Side-chain substitutions in a minibinder against an archaeal DUF3368 protein

The target was a DUF3368 domain-containing protein from Archaea.

Target sequence: MIVISDTSPIIYFAKIGQLQILKDLYSKIYVPDAVWEELVYPLSRHYNKIPKDIKYALRAKEEGWIIIKNPETIKFYELALELSKNLGRGEAHAIALSLEINADLLLINDKMAKNIAELRGINTKWNAAVLLEAYEKNLFKSYQEFKINLDKMIESGLWIEKSLYEELLNKAKTIK

Starting minibinder sequence: MTVDEQYREFKALRDAVEETLVIAIRSAVDAGKSPETVGAGKQLQRDLWKFRREGAEWFWELAQ

Structure prediction before any mutation:
Amino acid sequence: MIVISDTSPIIYFAKIGQLQILKDLYSKIYVPDAVWEELVYPLSRHYNKIPKDIKYALRAKEEGWIIIKNPETIKFYELALELSKNLGRGEAHAIALSLEINADLLLINDKMAKNIAELRGINTKWNAAVLLEAYEKNLFKSYQEFKINLDKMIESGLWIEKSLYEELLNKAKTIK
Amino acid sequence: MTVDEQYREFKALRDAVEETLVIAIRSAVDAGKSPETVGAGKQLQRDLWKFRREGAEWFWELAQ
């Protein structure tokens, strides 16, 4: 299974102290250097700069389960450049890499970038779907543990519509 | 100038260099340049992506 990640999925799991969930679910995650740059020096207001969050990502790379990988062909260099005109560079490079290597999954939260990836045939998941998968695979021991982690992620800046939040809670209740 | 402002300028200039290099590699392919010449351009691109990563790490240390 080949899993590629954009920046924010990794940052939000790090912020709630649950970055290990990504390792447990996927074993290895690939990120292009454009994503790695954003992980190390996030300029977006979507997250506070907390050295601990970045240290978790640095440790994951040192341990070998977050792996740097970039596009290798001019066609996909050009695609990354084209997509960067309307998306963040991390998102653009992650989508281009996903297409080049036929990734099984792209972790991505931004709605516009997610839609563009899906139109090009990429399977995507955002963080709430990853949390549900974690619960389905018994990485959370209870509904309450799932809900606590979802709520922490929302408090850290993951935006979710109220109606979708309620749907996620209802779906989680049916898992066990 | 703050470290954040310095990094933003560093990133903007590096991004422009990367864009220029991608265009130049495409031009080399279209001109029928040798695989060795195109391959050297691709190696420059890989070096720029490594530079992106290393630059971010260094500026983060500077900002602490």
């Amino acid at each position: 299974m080949i899993v590629i990640s954009d920046t924010s999925p990794i940052i939000y799991f790090a912020k709630i102290g649950q970055l290990q969930i990504l390792k447990d679910l996927y074993s290895k995650i690939y990120v292009p250097d454009a994503v790695w740059e954003e992980l190390v020096y996030p300029l977006s207001r979507h997250y506070n700069k907390i050295p601990k969050d970045i240290k978790y990502a640095l440790r994951a790379k040192e341990e070998g389960w977050i792996i740097i990988k970039n596009p290798e062909t001019i066609k996909f260099y050009e695609l990354a450049l084209e997509l960067s005109k309307n998306l963040g560079r991390g998102e653009a490079h992650a989508i281009a890499l996903s297409l080049e290597i036929n990734a099984d999954l792209l972790l991505i939260n931004d709605k516009m970038a997610k839609n563009i990836a899906e139109l090009r045939g990429i399977n995507t998941k955002w963080n709430a779907a990853v949390l549900l998968e974690a619960y389905e695979k018994n990485l959370f021991k209870s509904y309450q543990e799932f809900k606590i982690n979802l709520d922490k992620m929302i408090e850290s800046g993951l935006w979710i519509e109220k109606s979708l939040y309620e749907e996620l809670l209802n779906k989680a209740k049916t898992i066990k | 100038m703050t470290v954040d402002e310095q990094y933003r300028e560093f990133k903007a200039l590096r991004d422009a260099v990367e864009e220029t290099l991608v265009i130049a590699i495409r031009s080399a392919v279209d001109a029928g340049k040798s695989p060795e010449t195109v391959g050297a351009g691709k190696q420059l691109q890989r070096d720029l992506w490594k530079f992106r990563r290393e630059g971010a790490e260094w500026f983060w240390e500077l900002a602490q």

Nothing described here was measured, and every structure and outcome was a computed prediction.

The first mutant, Q45M, altered a glutamine in the binder's second helix that lay against target Tyr77. With this substitution adopted, the target was predicted to be held far more tightly, and the mutant became the incumbent, the best design so far. Met45 met the same tyrosine, while binder Asp4 lost a backbone hydrogen bond with target Tyr41. A flexible, nonpolar thioether probably suited the aromatic ring better than an amide, which is costly to remove from water.

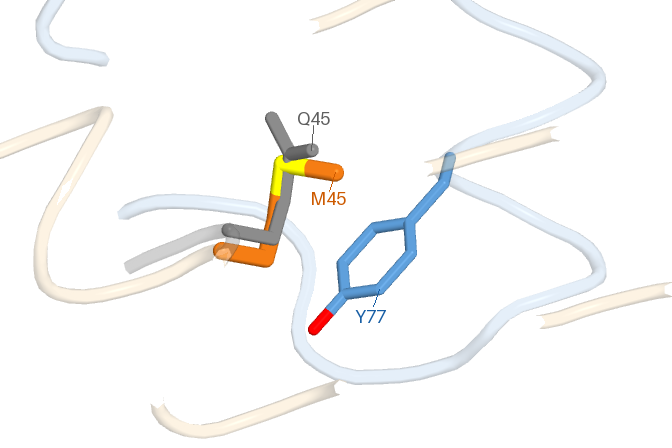
Q45M is shown beside target Tyr77, with the old side chain gray, the new one orange and target residues blue. Throughout, dashed lines are the polar contacts of just the one model drawn; the text counts only contacts that most of the models share.

W60S replaced a second-helix tryptophan that rested on target Val40. When it was put into the binder, predicted affinity rose, and the substitution was carried forward. Ser60 formed a hydrogen bond to the backbone of Val40, and binder Ala63 reached target Tyr41. The smaller side chain may have let the end of the helix settle closer to the target.

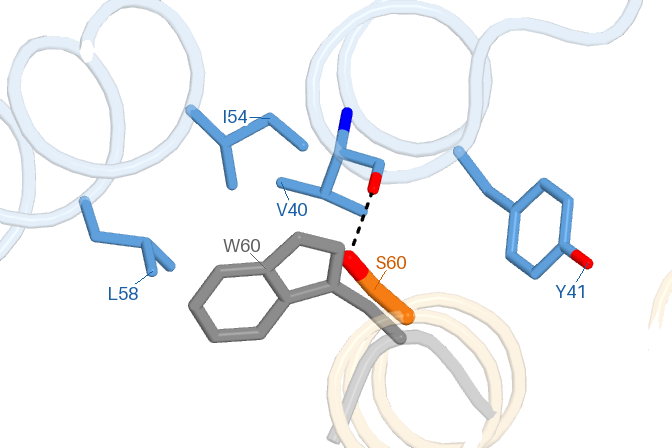
W60S is shown with target Val40, Tyr41, Ile54 and Leu58.

In the first helix, Y7M removed a tyrosine that hydrogen-bonded to target Glu37 and also touched Tyr41 and Leu43. Taken alone, the mutant was expected to bind about as tightly as the incumbent, which stayed. Methionine kept the Tyr41 and Leu43 contacts but not Glu37, suggesting that the hydrogen bond was dispensable.

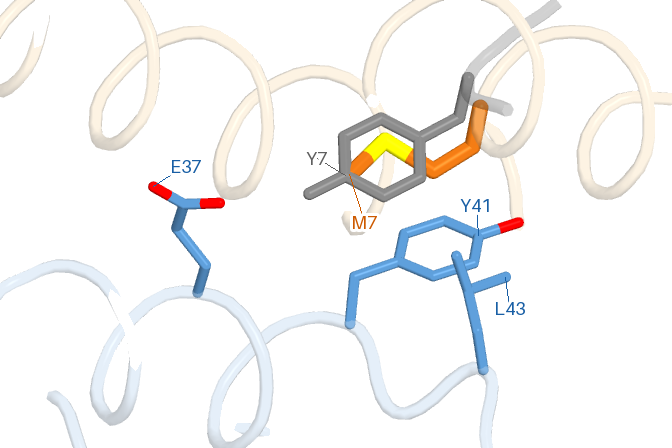
Y7M is shown with target Glu37, Tyr41 and Leu43.

Y7D put a short acid in place of the same tyrosine. Had it been adopted, the predicted hold on the target would have been far weaker. Asp7 formed a salt bridge with target Arg45 but gave up all the tyrosine's partners, and binder Asp4 and Arg8 lost contacts with the same target loop. Together with Y7M, this suggested that position 7 needed nonpolar bulk against Tyr41 and Leu43.

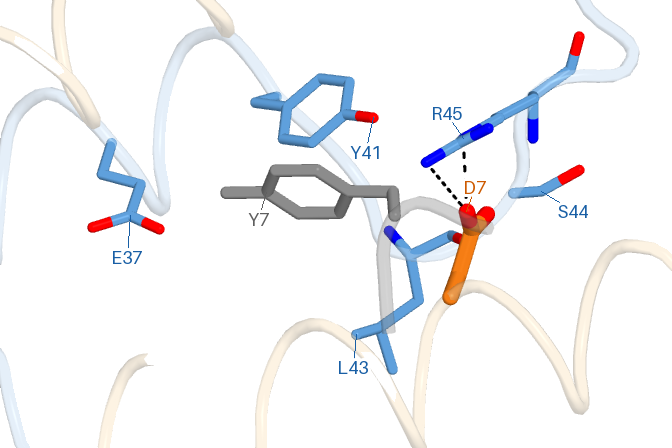
Y7D is shown with target Glu37, Tyr41, Leu43 and Arg45.

A56W enlarged a second-helix alanine that sat against target Glu37. With tryptophan in the binder, computed affinity fell sharply. The mutant could not be placed reliably on the target, so its contacts were uncertain. The indole was probably too large for the space a methyl group had filled.

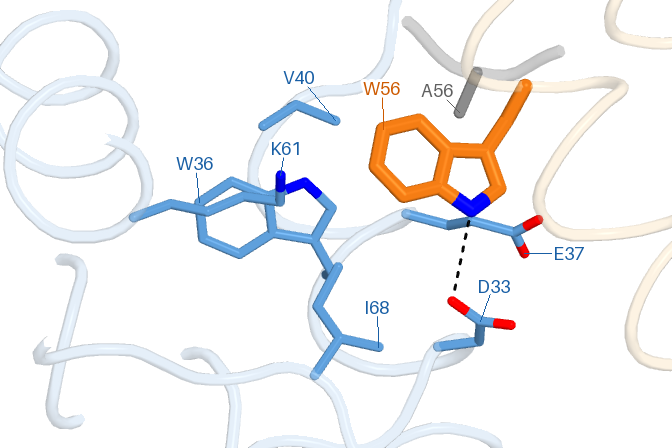
A56W is shown with target Asp33, Trp36, Glu37 and Val40.

D15N neutralized a first-helix aspartate that formed a salt bridge with target Arg89. The mutant was predicted to bind about as well as the incumbent and was not kept. Asn15 still touched Arg89 without the ion pair, so this particular charge apparently contributed little.

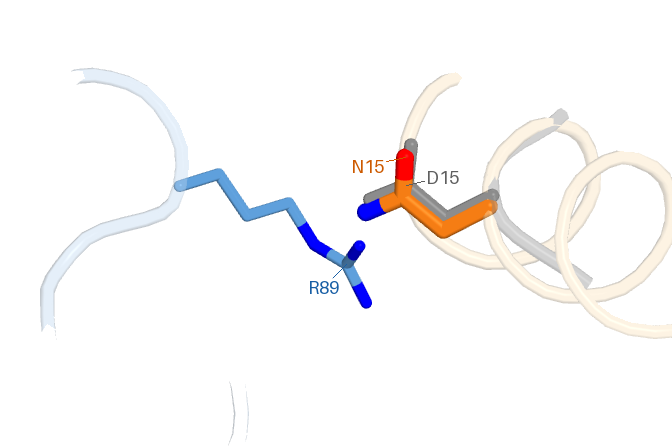
D15N is shown beside target Arg89.

E57R reversed the charge of a second-helix glutamate that hydrogen-bonded to target Trp36 and paired with target Lys61. With this change, the target was expected to be held about equally tightly, and the incumbent stood. Arg57 lay instead against target Val40 and Leu58, where its long aliphatic stem may have made up for the lost polar contacts.

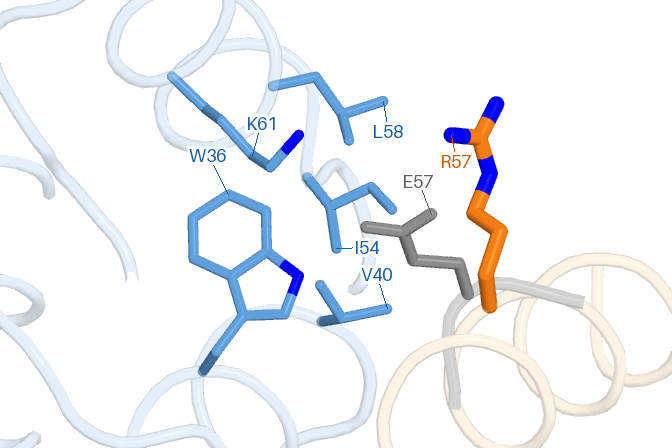
E57R is shown with target Trp36, Val40, Leu58 and Lys61.

R8L exchanged a first-helix arginine that leaned on target Leu43. When leucine was introduced, predicted affinity held, and the substitution was set aside. Leu8 touched the same residue, and binder Asp4 gained a salt bridge to target Lys49. Either side chain seemed to supply enough hydrocarbon for Leu43.

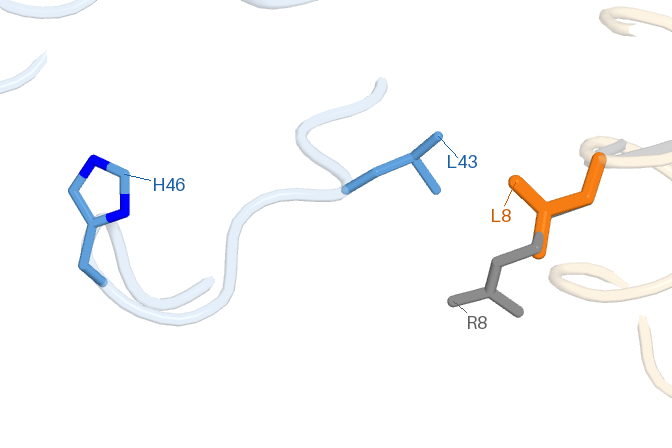
R8L is shown with target Leu43 and His46.

E19M changed a first-helix glutamate in contact with target Leu81. On its own, this mutant was computed to bind far less tightly than the incumbent. Met19 only grazed Leu81, and binder Asp4, Lys11 and Lys42 lost their packing against target Tyr41, Glu37 and Tyr77, respectively. The more hydrophobic residue brought no closer contact, although the local change did not explain so large a loss.

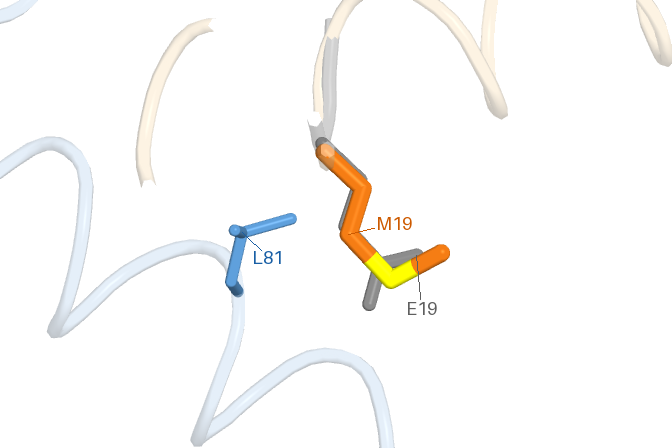
E19M is shown beside target Leu81.

M45L replaced the incumbent's methionine against target Tyr77. Its adoption was predicted to leave the target much more weakly held. Leu45 still touched the ring, but binder Ile25 no longer did. Since both glutamine and leucine fared much worse than methionine, the site probably favored a side chain that was unbranched and flexible as well as nonpolar.

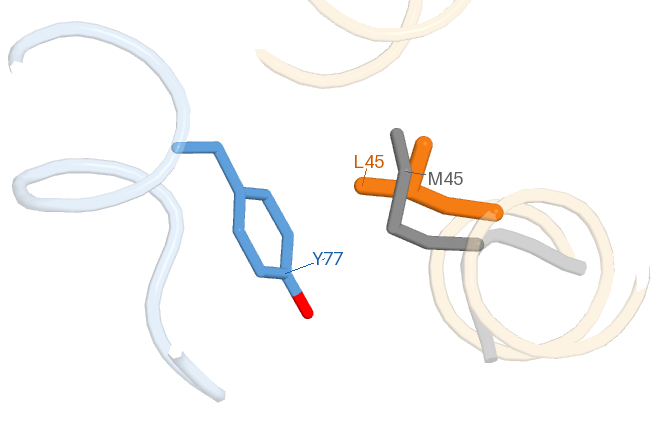
M45L is shown beside target Tyr77.

R53T shortened a second-helix arginine that lay across target Asp33, Trp36 and Ile68 and formed a salt bridge with Asp33. Once threonine was in place, modelled affinity dropped steeply. Thr53 kept these neighbors without the salt bridge, and binder Trp49 lost contact with target His93. Binder Arg52 paired with Asp33 instead, but this apparently could not replace the reach and charge of Arg53.

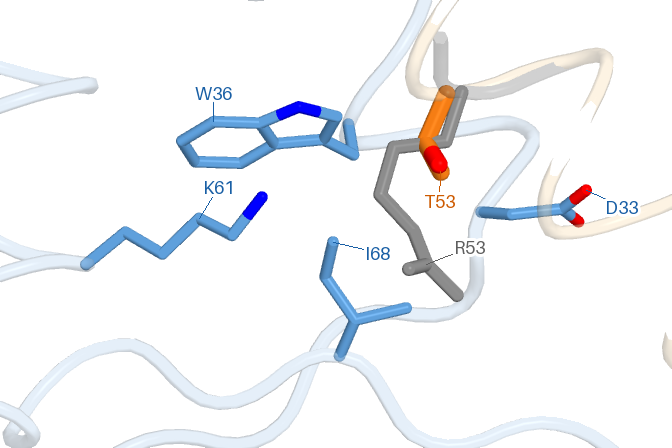
R53T is shown with target Asp33, Trp36, Lys61 and Ile68.

A56P substituted proline for the alanine next to target Glu37. This mutant was expected to bind much less tightly than the incumbent. Pro56 made no lasting contact with the target, the binder shifted, and its Tyr7 lost packing against target Glu37 and Leu43. Proline lacks the amide hydrogen that a helix uses and may have distorted the backbone.

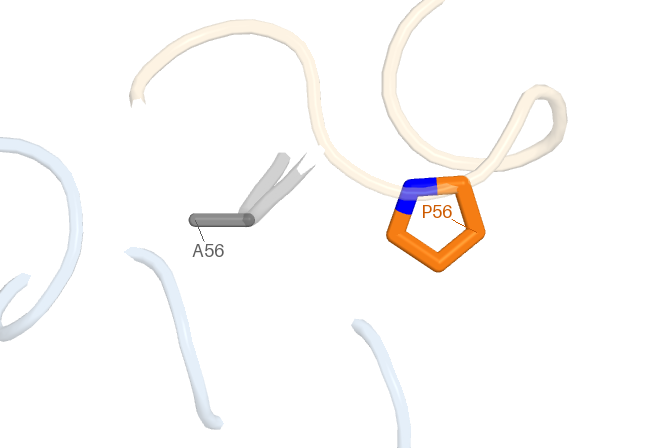
A56P is shown with the old binder laid onto the new pose and no target residue close enough to draw.

K42R exchanged one basic residue for another in the second helix, where the lysine touched target Tyr77. With arginine there, the target was predicted to be held about as tightly, and lysine was retained. Arg42 made the same contact and nothing else changed, as might be expected of two long side chains of like charge.

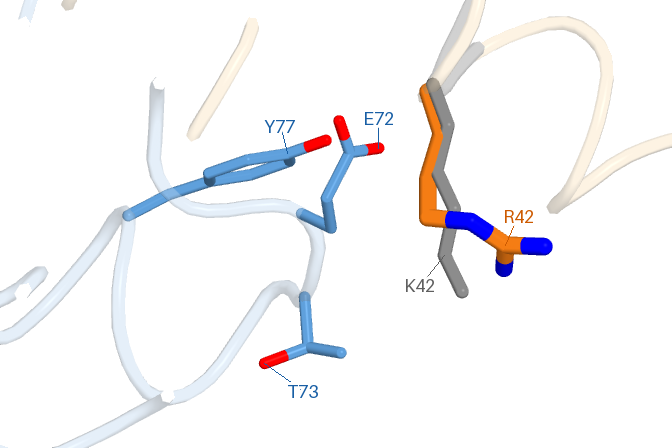
K42R is shown with target Glu72, Thr73 and Tyr77.

R52M removed a second-helix arginine that touched target Asp33, Ala34 and Glu37, formed a salt bridge with Glu37, and lay near target Arg89. When methionine was put into the binder, predicted affinity rose, and the mutant became the incumbent. Met52 merely brushed Glu37, which also lost its contacts with binder Tyr7 and Lys11, while binder Asp4 regained its backbone hydrogen bond with target Tyr41. Relief of repulsion from Arg89 may have outweighed the lost salt bridge, though binder Arg14 now approached that same charge.

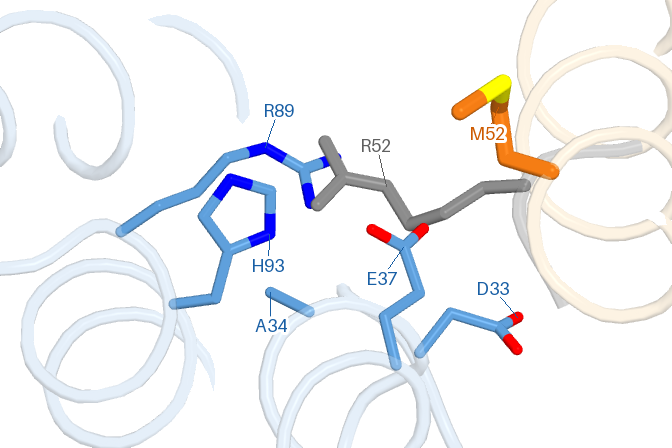
R52M is shown with target Asp33, Ala34, Glu37 and Arg89.

E19L altered the glutamate resting on target Leu81 in this new incumbent. Taken alone, the mutant was predicted to bind about equally tightly, and it was not retained. Leu19 made only glancing contact with Leu81, as methionine had, but no contacts were lost elsewhere. Side-chain shape or the intervening R52M could have accounted for the difference from E19M.

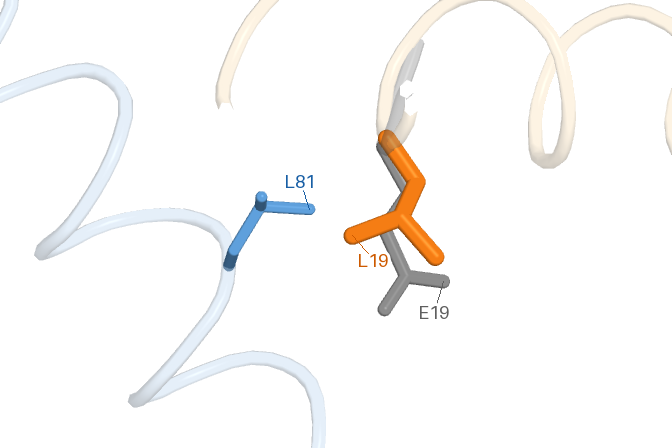
E19L is shown beside target Leu81.

E57Y replaced the glutamate that, in this incumbent, hydrogen-bonded to target Trp36 and touched Val40. Had it been adopted, the modelled hold on the target would have been much the same. Tyr57 preserved the hydrogen bond and lay against target Trp36, Val40 and Leu58, but binder Trp49 and Arg53 lost packing against target Pro71 and Asp33, respectively. The gains and losses may have cancelled.

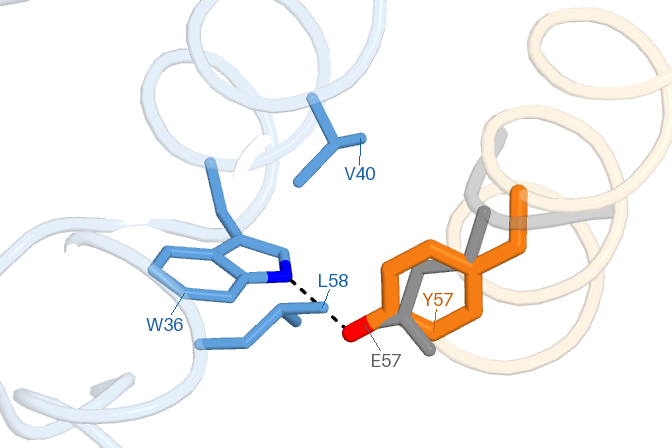
E57Y is shown with target Trp36, Val40 and Leu58.

E18R reversed the charge of a first-helix glutamate that formed a salt bridge with target Arg89. With arginine introduced, computed affinity fell by a large margin. Arg18 placed a positive charge beside Arg89, probably turning attraction into repulsion. Binder Asp15 paired with Arg89 instead, which apparently did not compensate.

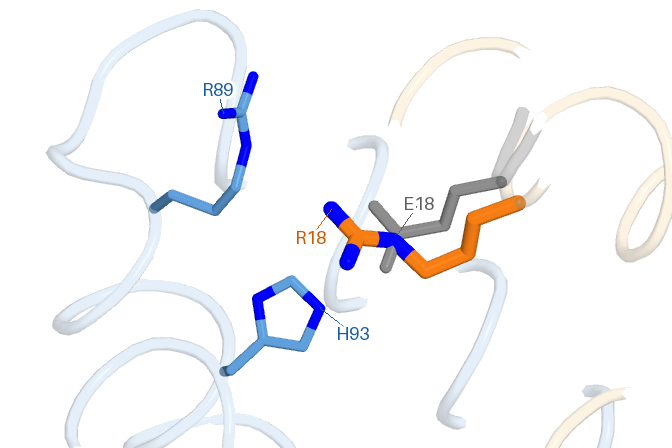
E18R is shown with target Arg89 and His93.

D47E lengthened a second-helix aspartate that had no consistent partner on the target. The mutant was expected to bind about as tightly as the incumbent, which remained in place. Glu47 found no partner either, presumably because the position lay outside the interface.

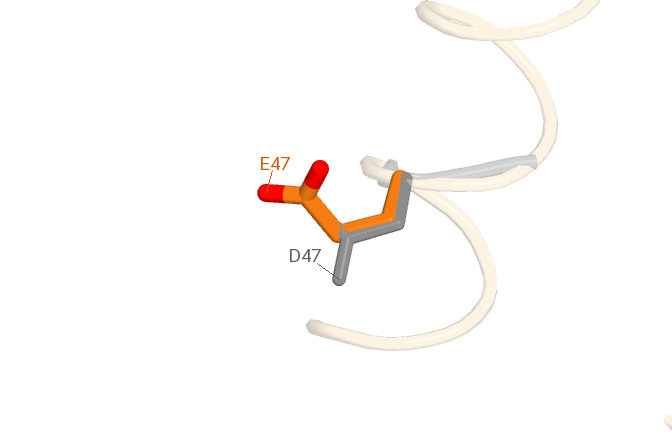
D47E is shown with no target residue close enough to draw.

The best design overall was Q45M+W60S+R52M. It was predicted to bind far more tightly than the starting design, and its interface was modelled with confidence.

Final sequence: MTVDEQYREFKALRDAVEETLVIAIRSAVDAGKSPETVGAGKQLMRDLWKFMREGAEWFSELAQ

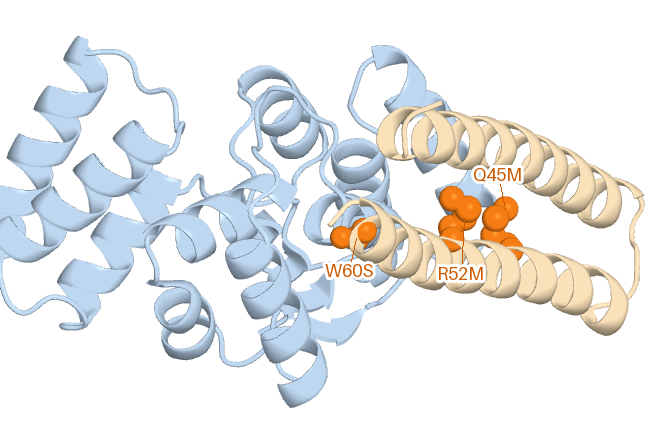
The final complex is shown with the target pale blue, the binder pale orange and the side chains changed by Q45M+W60S+R52M as orange spheres.

Overall, the predictions favored a binder that surrounded target Tyr77 with nonpolar groups. Methionine at binder position 45 did much better than glutamine or leucine, alongside binder Val22, Ile25 and Trp49, which were never varied. The predictions also favored a bulky residue such as tyrosine or methionine at position 7 against target Tyr41 and Leu43, arginine at 53 opposite target Asp33, and glutamate at 18 opposite target Arg89. Neutral methionine was preferred to arginine at 52, and small side chains suited the end of the second helix, with alanine at 56 and serine at 60.

Binder positions 8, 15, 42, 47 and 57 tolerated the substitutions tried without a predicted gain, and hydrophobic replacements for binder Glu19 were at best neutral. The predictions argued against a short acid at position 7, tryptophan or proline at 56, and added positive charge beside target Arg89.